The binder covers a patch of strands and an adjoining helix on a DUF2835 domain-containing protein from unclassified Gammaproteobacteria. It is a nanobody, numbered sequentially rather than by an antibody scheme. The structures and binding effects described here may be plausible, but all are computed, not measured.

Target: MPRKFKFNLKLSAEKVQHIYGGQARYILVYTDDGISLQLPASNFRQYVTERGIHGQFEVEIDDKNKLISLRII

Starting binder: QVQLQESGGGLVQAGGSLRLSCAASGTLSSGPVMGWYRQAPGKERELVAGITSGGNTNYADSVKGRFTISRDNAKNTVYLQMNSLKPEDTAVYYCAVDEAENVMIIDDADYWGQGTQVTVSS

Predicted structure:
Amino acid sequence: MPRKFKFNLKLSAEKVQHIYGGQARYILVYTDDGISLQLPASNFRQYVTERGIHGQFEVEIDDKNKLISLRII
Amino acid sequence: QVQLQESGGGLVQAGGSLRLSCAASGTLSSGPVMGWYRQAPGKERELVAGITSGGNTNYADSVKGRFTISRDNAKNTVYLQMNSLKPEDTAVYYCAVDEAENVMIIDDADYWGQGTQVTVSS
């Protein structure tokens, strides 16, 4: 039973440099529905700009909480 | 620059309770996520609990139902109420803060406390 969740990210350029310049492998996001999801930081690399990572995201997970898809909306 | 001051650790018998506090001083740029990690000797540091400025929480499976995280946004203080303590809860507990709304960077937070020892005797 796949489920979809939305969340906003507003990560500064400094924060993004910390994530990808350091040892971070996972981020924990708190969704609009009030649940938390641990996601690989690498899934967000394509959304990095000079301002950091900004946008509303939709994530889809399967019945075993495995990531199916992640996209900006 | 942010500084974190932990308190409330100590020695307690199994089945007992402790309440940890962590006050953040300095200027935080946005509604931060605050949390607690712990590290037992010879083990990797693990996330125990986190809480957003809006009150959303998460817990490690090993502490669900026994520990409760809360925060006082006016004081920038996070608390960890630890009930039904077990010897395996023995660890140094670290307060951590990420300066980002609704996001915690696992094991790589922006700010860390110096840690407070919790020892649970059988």

Each mutant is compared with the parent sequence, the best design up to that point.

## Mutant 1

In CDR3, Glu101 has no steady contact, while Ile106 bonds backbone to backbone with the target's Tyr26 and packs against Tyr26 and Ile27. Do Glu101Pro and Ile106Leu make the binder less sticky?

No, it is predicted to be stickier, and both edits are kept. Pro101 meets the target's Lys10, and Leu106 retains the backbone bond while touching Tyr26, Leu28 and Gln38. Broader packing or a stiffer loop may help.

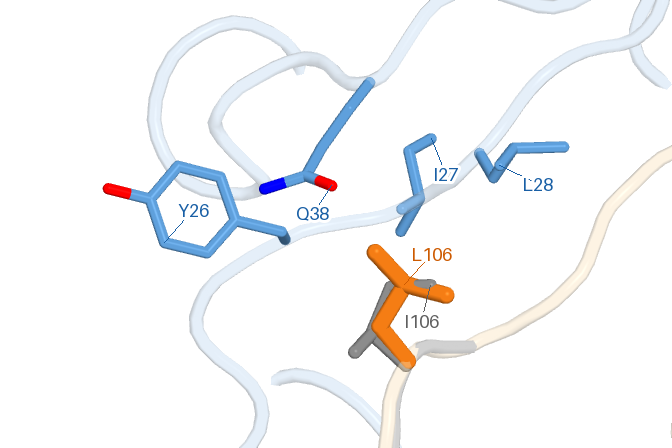
Ile106Leu (old side chain gray, new orange) beside target Tyr26, Ile27, Leu28 and Gln38 (blue). These views use one predicted model apiece and draw its polar contacts as dashes; the description keeps to bonds found in a majority of the models.

## Mutant 2

CDR2's Thr57 grazes the target's Tyr30, Ile105 rests on Lys15, Ile19 and Ile27, and Leu106 holds Tyr26. Are Thr57Ala, Ile105Val and Leu106Glu likely to strengthen binding?

No, predicted binding is far weaker. Ala57 still grazes Tyr30, but Val105 loses Lys15, Glu106 has no steady contact, and the binder's Asn58 trades its Tyr30 hydrogen bond for one to Ser36. Charge probably suits this largely nonpolar patch poorly.

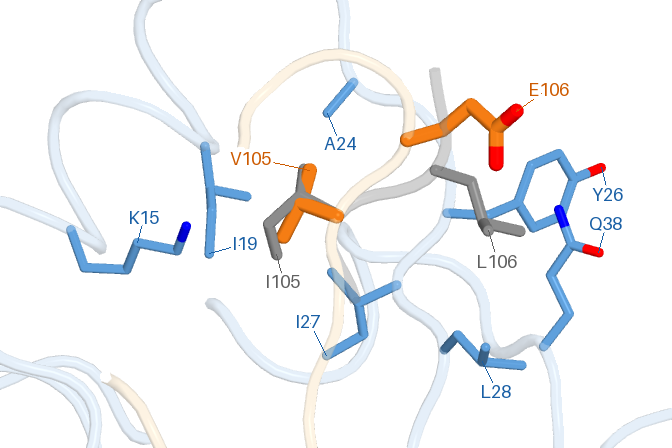
Ile105Val and Leu106Glu near target Lys15, Ile19, Tyr26 and Ile27.

## Mutant 3

CDR2's Asn58 hydrogen-bonds to the target's Tyr30 and touches Leu28 and Ser36, while Leu106 covers Tyr26, Leu28 and Gln38. True or false: with Asn58Leu and Leu106Val, binding stays about equal?

False; predicted binding is far worse, with no reliable pose. Leucine cannot reproduce asparagine's side-chain hydrogen bond, and valine may reach too little surface.

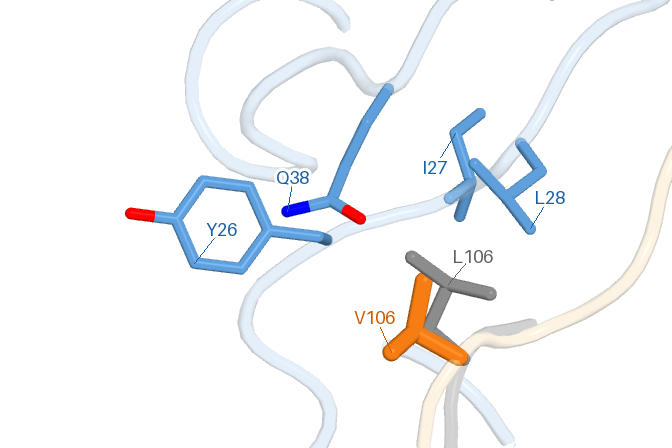
Leu106Val beside target Tyr26, Leu28 and Gln38.

## Mutant 4

CDR1's Pro32 has no steady partner, Leu106 lies on the target's Tyr26, and Asp108 packs against His18, with a backbone hydrogen bond. How would binding shift with Pro32Ser, Leu106Ile and Asp108Ser?

It is predicted to strengthen, making this the parent sequence. Ile106 adds Ile27 to leucine's contacts, and the binder's Asn56 reaches Tyr30. Ser108 keeps only the backbone bond, and Ser32 has no steady contact. Fuller packing could explain the gain.

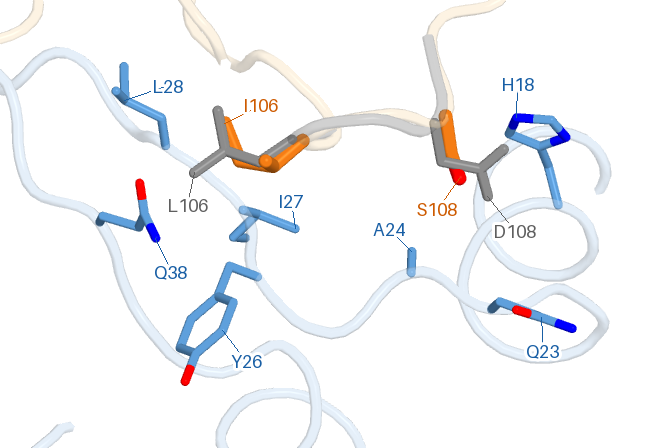
Leu106Ile and Asp108Ser near target His18, Tyr26 and Ile27.

## Mutant 5

Asn58 hydrogen-bonds to the target's Tyr30, and CDR3's Ala109 brushes His18. Is binding gained or reduced with Asn58Asp and Ala109Tyr?

It is greatly reduced in the prediction, and the placement becomes uncertain. Aspartate would bring charge beside the target's Leu28, and tyrosine may crowd the helix.

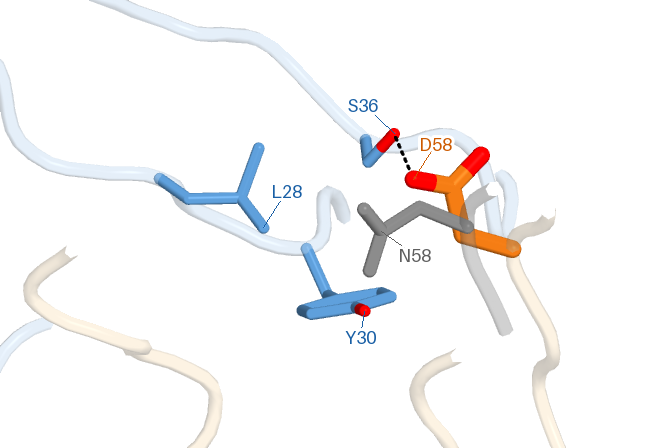
Asn58Asp beside target Leu28, Tyr30 and Ser36.

## Mutant 6

Asn58 contacts the target's Leu28 and Tyr30, and CDR3's Met104 pairs its backbone with Leu28. Do Asn58Thr and Met104Glu make the binder less sticky?

Yes, much less by prediction, with no dependable complex. Threonine may fall short of Tyr30, while glutamate puts charge against nonpolar Leu28.

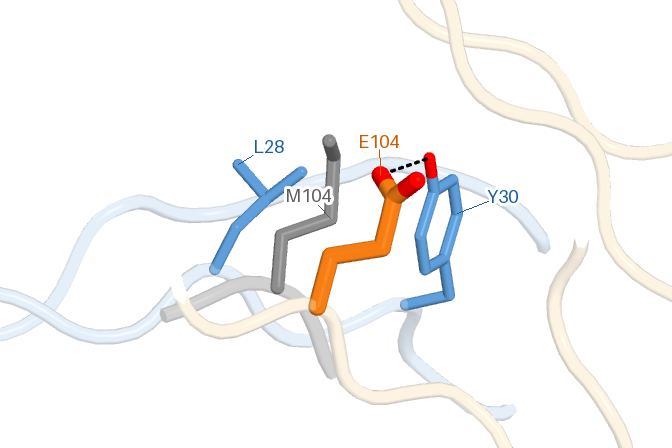
Met104Glu beside target Leu28 and Tyr30.

## Mutant 7

CDR2's Ile51 skims the target's Tyr30, Ser108 has a backbone bond with His18, and Asp110 forms a salt bridge with Lys15. Are Ile51Glu, Ser108Leu and Asp110Val likely to strengthen binding?

No, modelled binding weakens sharply, and no clear pose emerges. Valine cannot form the salt bridge, and glutamate at the usually inward-facing position 51 could unsettle the nanobody.

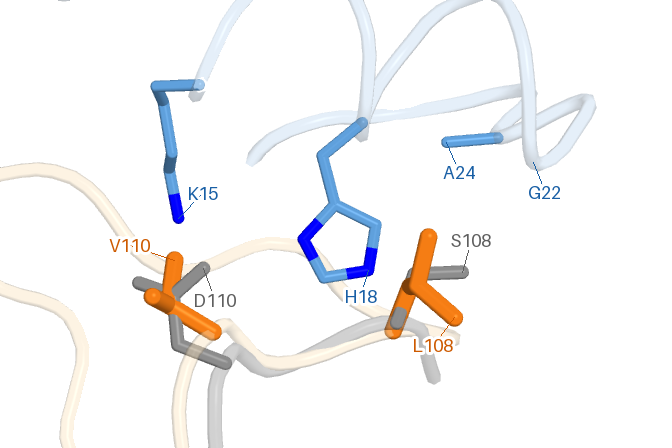
Ser108Leu and Asp110Val near target Lys15 and His18.

## Mutant 8

Met104 and Ser108 make backbone bonds with the target's Leu28 and His18, respectively, while Asp107 has no steady contact. True or false: Met104Ile, Asp107Asn and Ser108Asp leave binding about equal?

False; the mutant is predicted to bind better and becomes the parent sequence. Ile104 keeps the backbone bond and packs against Leu28 and Tyr30, Asp108's backbone bond goes to Lys15, and Asn107 stays free. Strand-favoring isoleucine may outweigh the losses, which include the binder's Asp98 salt bridge to Lys15 and Ile106's contact with Ile27.

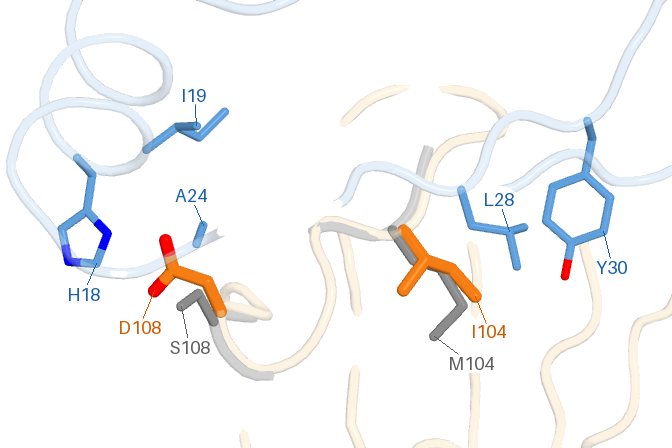
Met104Ile and Ser108Asp near target His18, Leu28 and Tyr30.

## Mutant 9

Asn58 bonds to the target's Tyr30, Val103 touches Leu9, and Asp110 pairs with Lys15. How would binding shift with Asn58Tyr, Val103Phe and Asp110His?

It is expected to weaken greatly, and the pose is unresolved. The aromatic rings may be too bulky, and histidine lacks the negative charge that complements lysine.

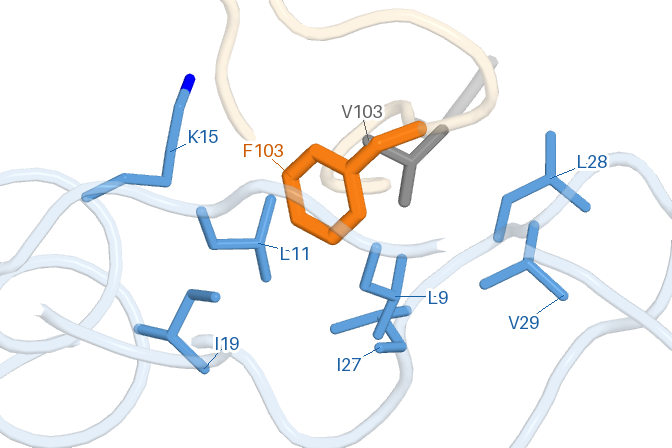
Val103Phe near target Leu9, Leu11 and Ile27.

## Mutant 10

CDR2's Asn56 lies against the target's Tyr30 and Gly34, Ala100 grazes Lys10 and Leu11, and Asp110 bridges to Lys15. Is binding gained or reduced with Asn56Ser, Ala100Trp and Asp110Tyr?

Predicted binding is heavily reduced, with no trustworthy pose. The missing charge pair could be responsible, as could tryptophan's bulk or serine's shorter reach.

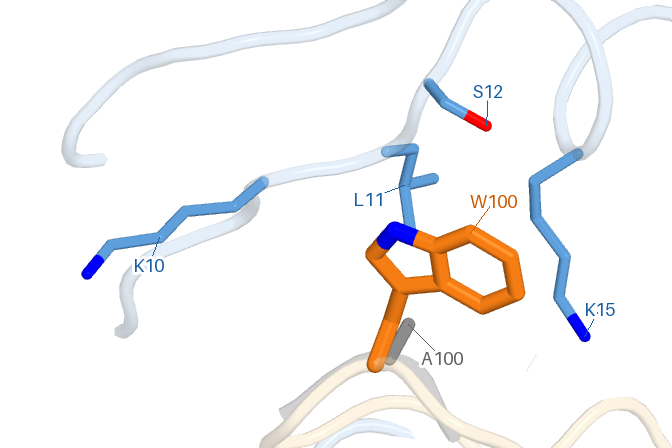
Ala100Trp beside target Lys10, Leu11 and Lys15.

## Mutant 11

Asn56 touches the target's Tyr30, while Asn102 and Asp108 make backbone bonds with Tyr30 and Lys15, respectively. Do Asn56Pro, Asn102Ser and Asp108Glu make the binder less sticky?

Yes, far less in the prediction, and its position is doubtful. Serine and glutamate could in principle keep those bonds, so the contacts explain little; proline may distort CDR2.

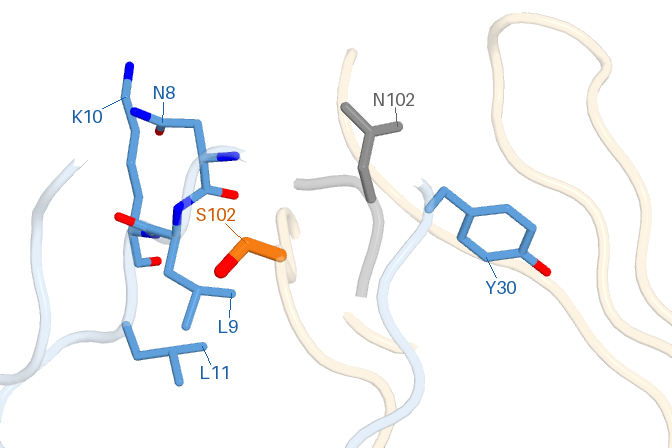
Asn102Ser, laid onto the parent's pose, near target Asn8, Lys10 and Tyr30.

## Mutant 12

In CDR2, Gly50 makes a backbone hydrogen bond to the target's Tyr30, and Thr52 packs against that residue. Are Gly50Arg and Thr52Val likely to strengthen binding?

No, computed binding is far weaker, without a credible pose. Valine is about threonine's size, so arginine crowding Tyr30 seems the likelier cause.

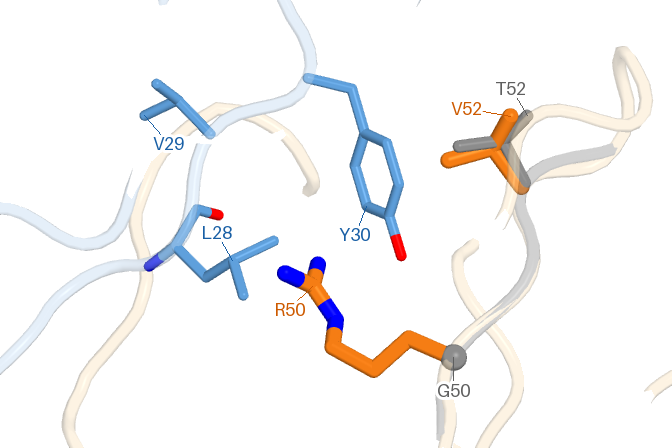
Gly50Arg and Thr52Val, laid onto the parent's pose, beside target Leu28 and Tyr30.

## Mutant 13

CDR1's Val33 packs against the target's Tyr30, Ala109 brushes Lys15, and Asp110 pairs with that lysine. True or false: Val33Leu, Ala109Leu and Asp110Leu leave binding about equal?

False; predicted binding is much worse, and no pose is convincing. Leucines cannot balance the lysine's charge, and extra bulk at 33 may crowd Tyr30.

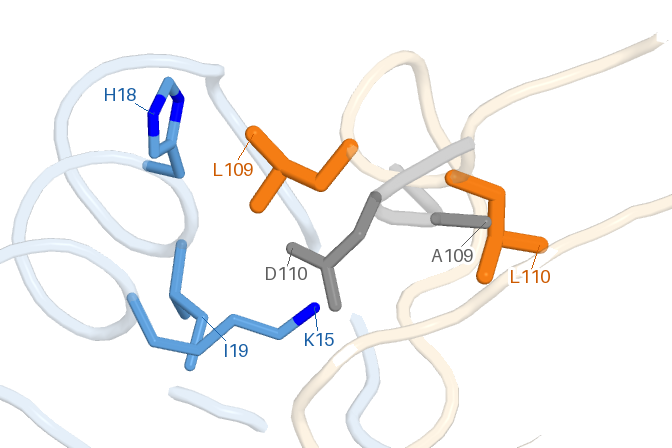
Ala109Leu and Asp110Leu near target Lys15, His18 and Ile19.

## Mutant 14

Val33 touches the target's Tyr30, Val103 meets Leu9, and Ile105 rests on Lys15, Ile19 and Ile27. How would binding shift with Val33Lys, Val103Ala and Ile105Leu?

It is predicted to fall steeply, leaving the arrangement uncertain. Losing all three beta-branched side chains may spoil the close nonpolar fit.

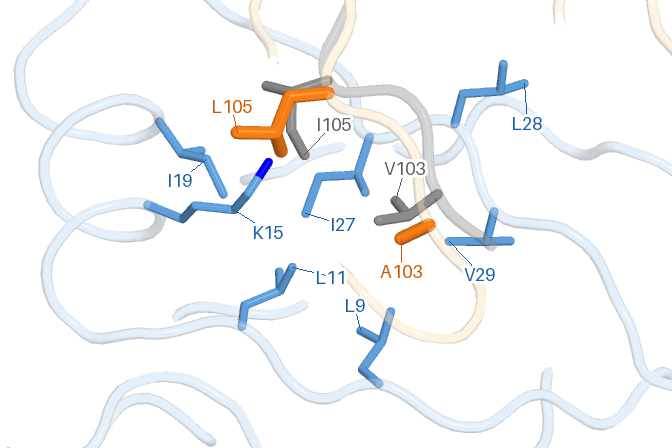
Val103Ala and Ile105Leu near target Leu9, Ile19 and Ile27.

## Mutant 15

Pro101 touches the target's Lys10, Ile106 covers Tyr26, Leu28 and Gln38, and Asp108 has a backbone bond with Lys15. Is binding gained or reduced with Pro101Glu, Ile106Met and Asp108Gly?

It is greatly reduced in the model. Glu101 only skims Lys10, Met106 keeps Tyr26 but exchanges Leu28 and Gln38 for Ile27, and Gly108's bond goes to His18. All three edits may loosen CDR3.

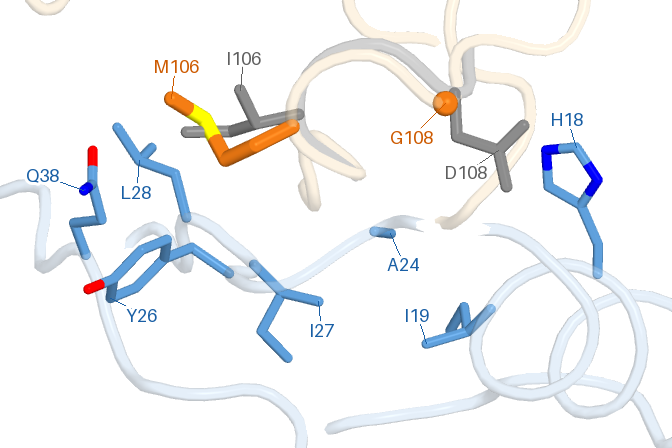
Ile106Met and Asp108Gly near target His18, Tyr26 and Ile27.

## Mutant 16

Val33 packs against the target's Tyr30 and Pro101 against Lys10, while CDR2's Gly54 has no steady partner. Do Val33Thr, Gly54Asp and Pro101Glu make the binder less sticky?

Yes, it is predicted to be less sticky. Thr33 only grazes Tyr30, and neither Asp54 nor Glu101 holds a contact. The binder's Asp98 regains its salt bridge, but Ile104 loses its packing with Leu28. Nonpolar contact seems to matter more than added charge here.

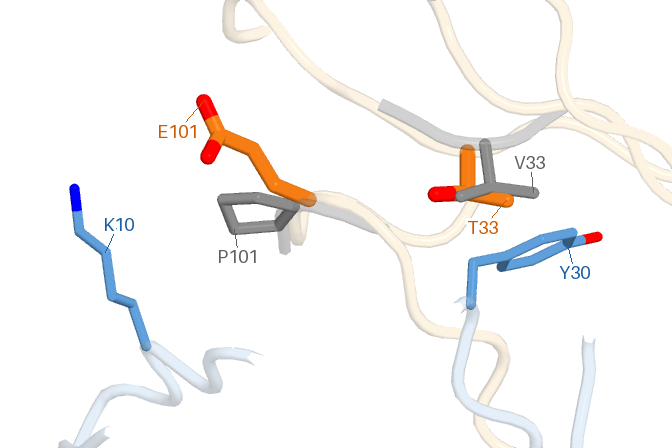
Val33Thr and Pro101Glu beside target Tyr30 and Lys10.

## Mutant 17

Gly50 and Asn56 contact the target's Tyr30, and Asp108 has its backbone bond with Lys15. Are Gly50Ala, Asn56Gln and Asp108Thr likely to strengthen binding?

No, expected binding drops sharply, with no reliable placement. Even a methyl group at 50 may crowd Tyr30, though the other edits could contribute.

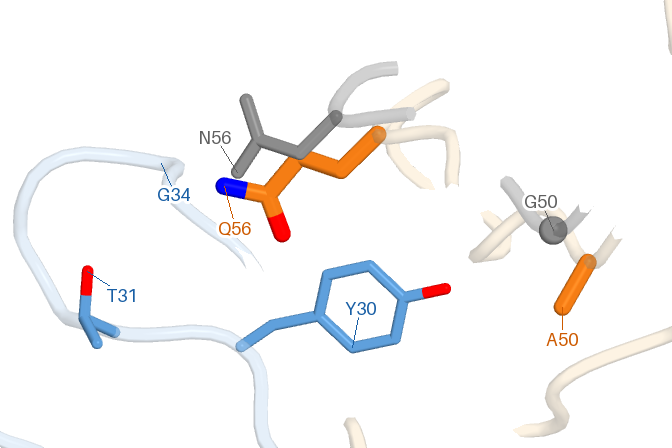
Gly50Ala and Asn56Gln near target Tyr30, Thr31 and Gly34.

## Mutant 18

Ile104 packs against the target's Leu28 and Tyr30, and Ile106 against Tyr26, Leu28 and Gln38. True or false: Ile104Trp and Ile106Arg leave binding about equal?

False; predicted binding is worse. Trp104 keeps its contacts and adds a hydrogen bond to Tyr30, but Arg106 has no steady partner, and the binder's Gly50 and Asn56 lose Tyr30. These losses apparently outweigh gains elsewhere, including Asp98's restored salt bridge.

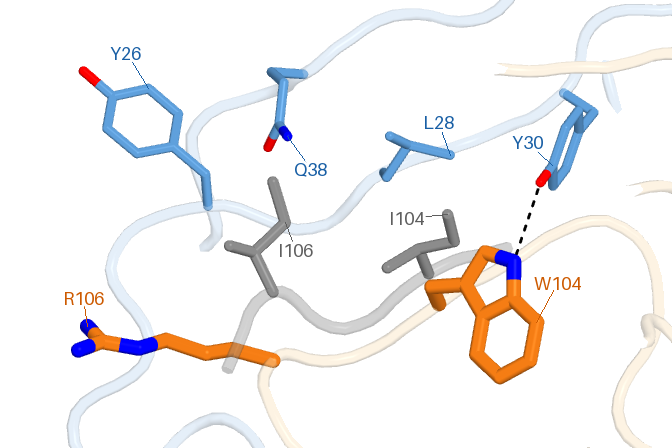
Ile104Trp and Ile106Arg near target Tyr26, Leu28, Tyr30 and Gln38.

## What the target wants

Mutant 8 is the best design, with a confidently modelled interface and far better predicted binding than the start. Its net edits are Pro32Ser, Glu101Pro, Met104Ile and Asp107Asn.

Final binder: QVQLQESGGGLVQAGGSLRLSCAASGTLSSGSVMGWYRQAPGKERELVAGITSGGNTNYADSVKGRFTISRDNAKNTVYLQMNSLKPEDTAVYYCAVDEAPNVIIINDADYWGQGTQVTVSS

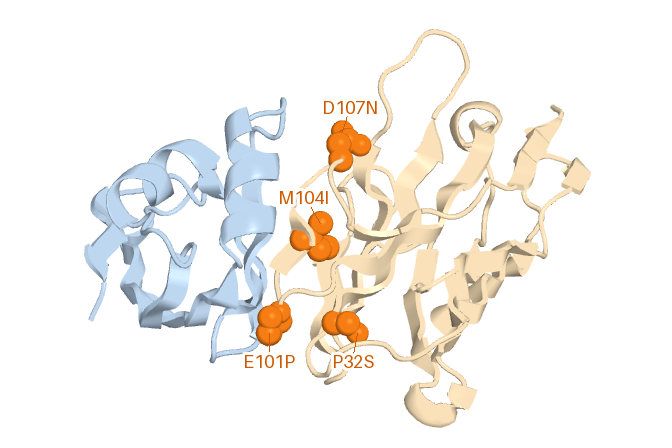
The final complex, with the target pale blue, the binder pale orange and changed side chains as orange spheres.

Because edits always came in groups, individual roles are inferred. The predictions favor a CDR3 that pairs as a strand, with binder positions 102, 104 and 106 bonding to the backbone of the target's Tyr30, Leu28 and Tyr26. They favor nonpolar side chains along it: Pro101, Val103, Ile104, Ile105 and isoleucine or leucine at 106. The target's Tyr30 is best surrounded by the binder's compact Val33, Gly50, Thr52 and Asn56, with Asn58 supplying a hydrogen bond. At the helix, binder position 108 accepts aspartate or serine, and Asp110 complements the target's Lys15.

The predictions argue against charge at 106, any added side chain at 50, and replacing Asn58 or Asp110.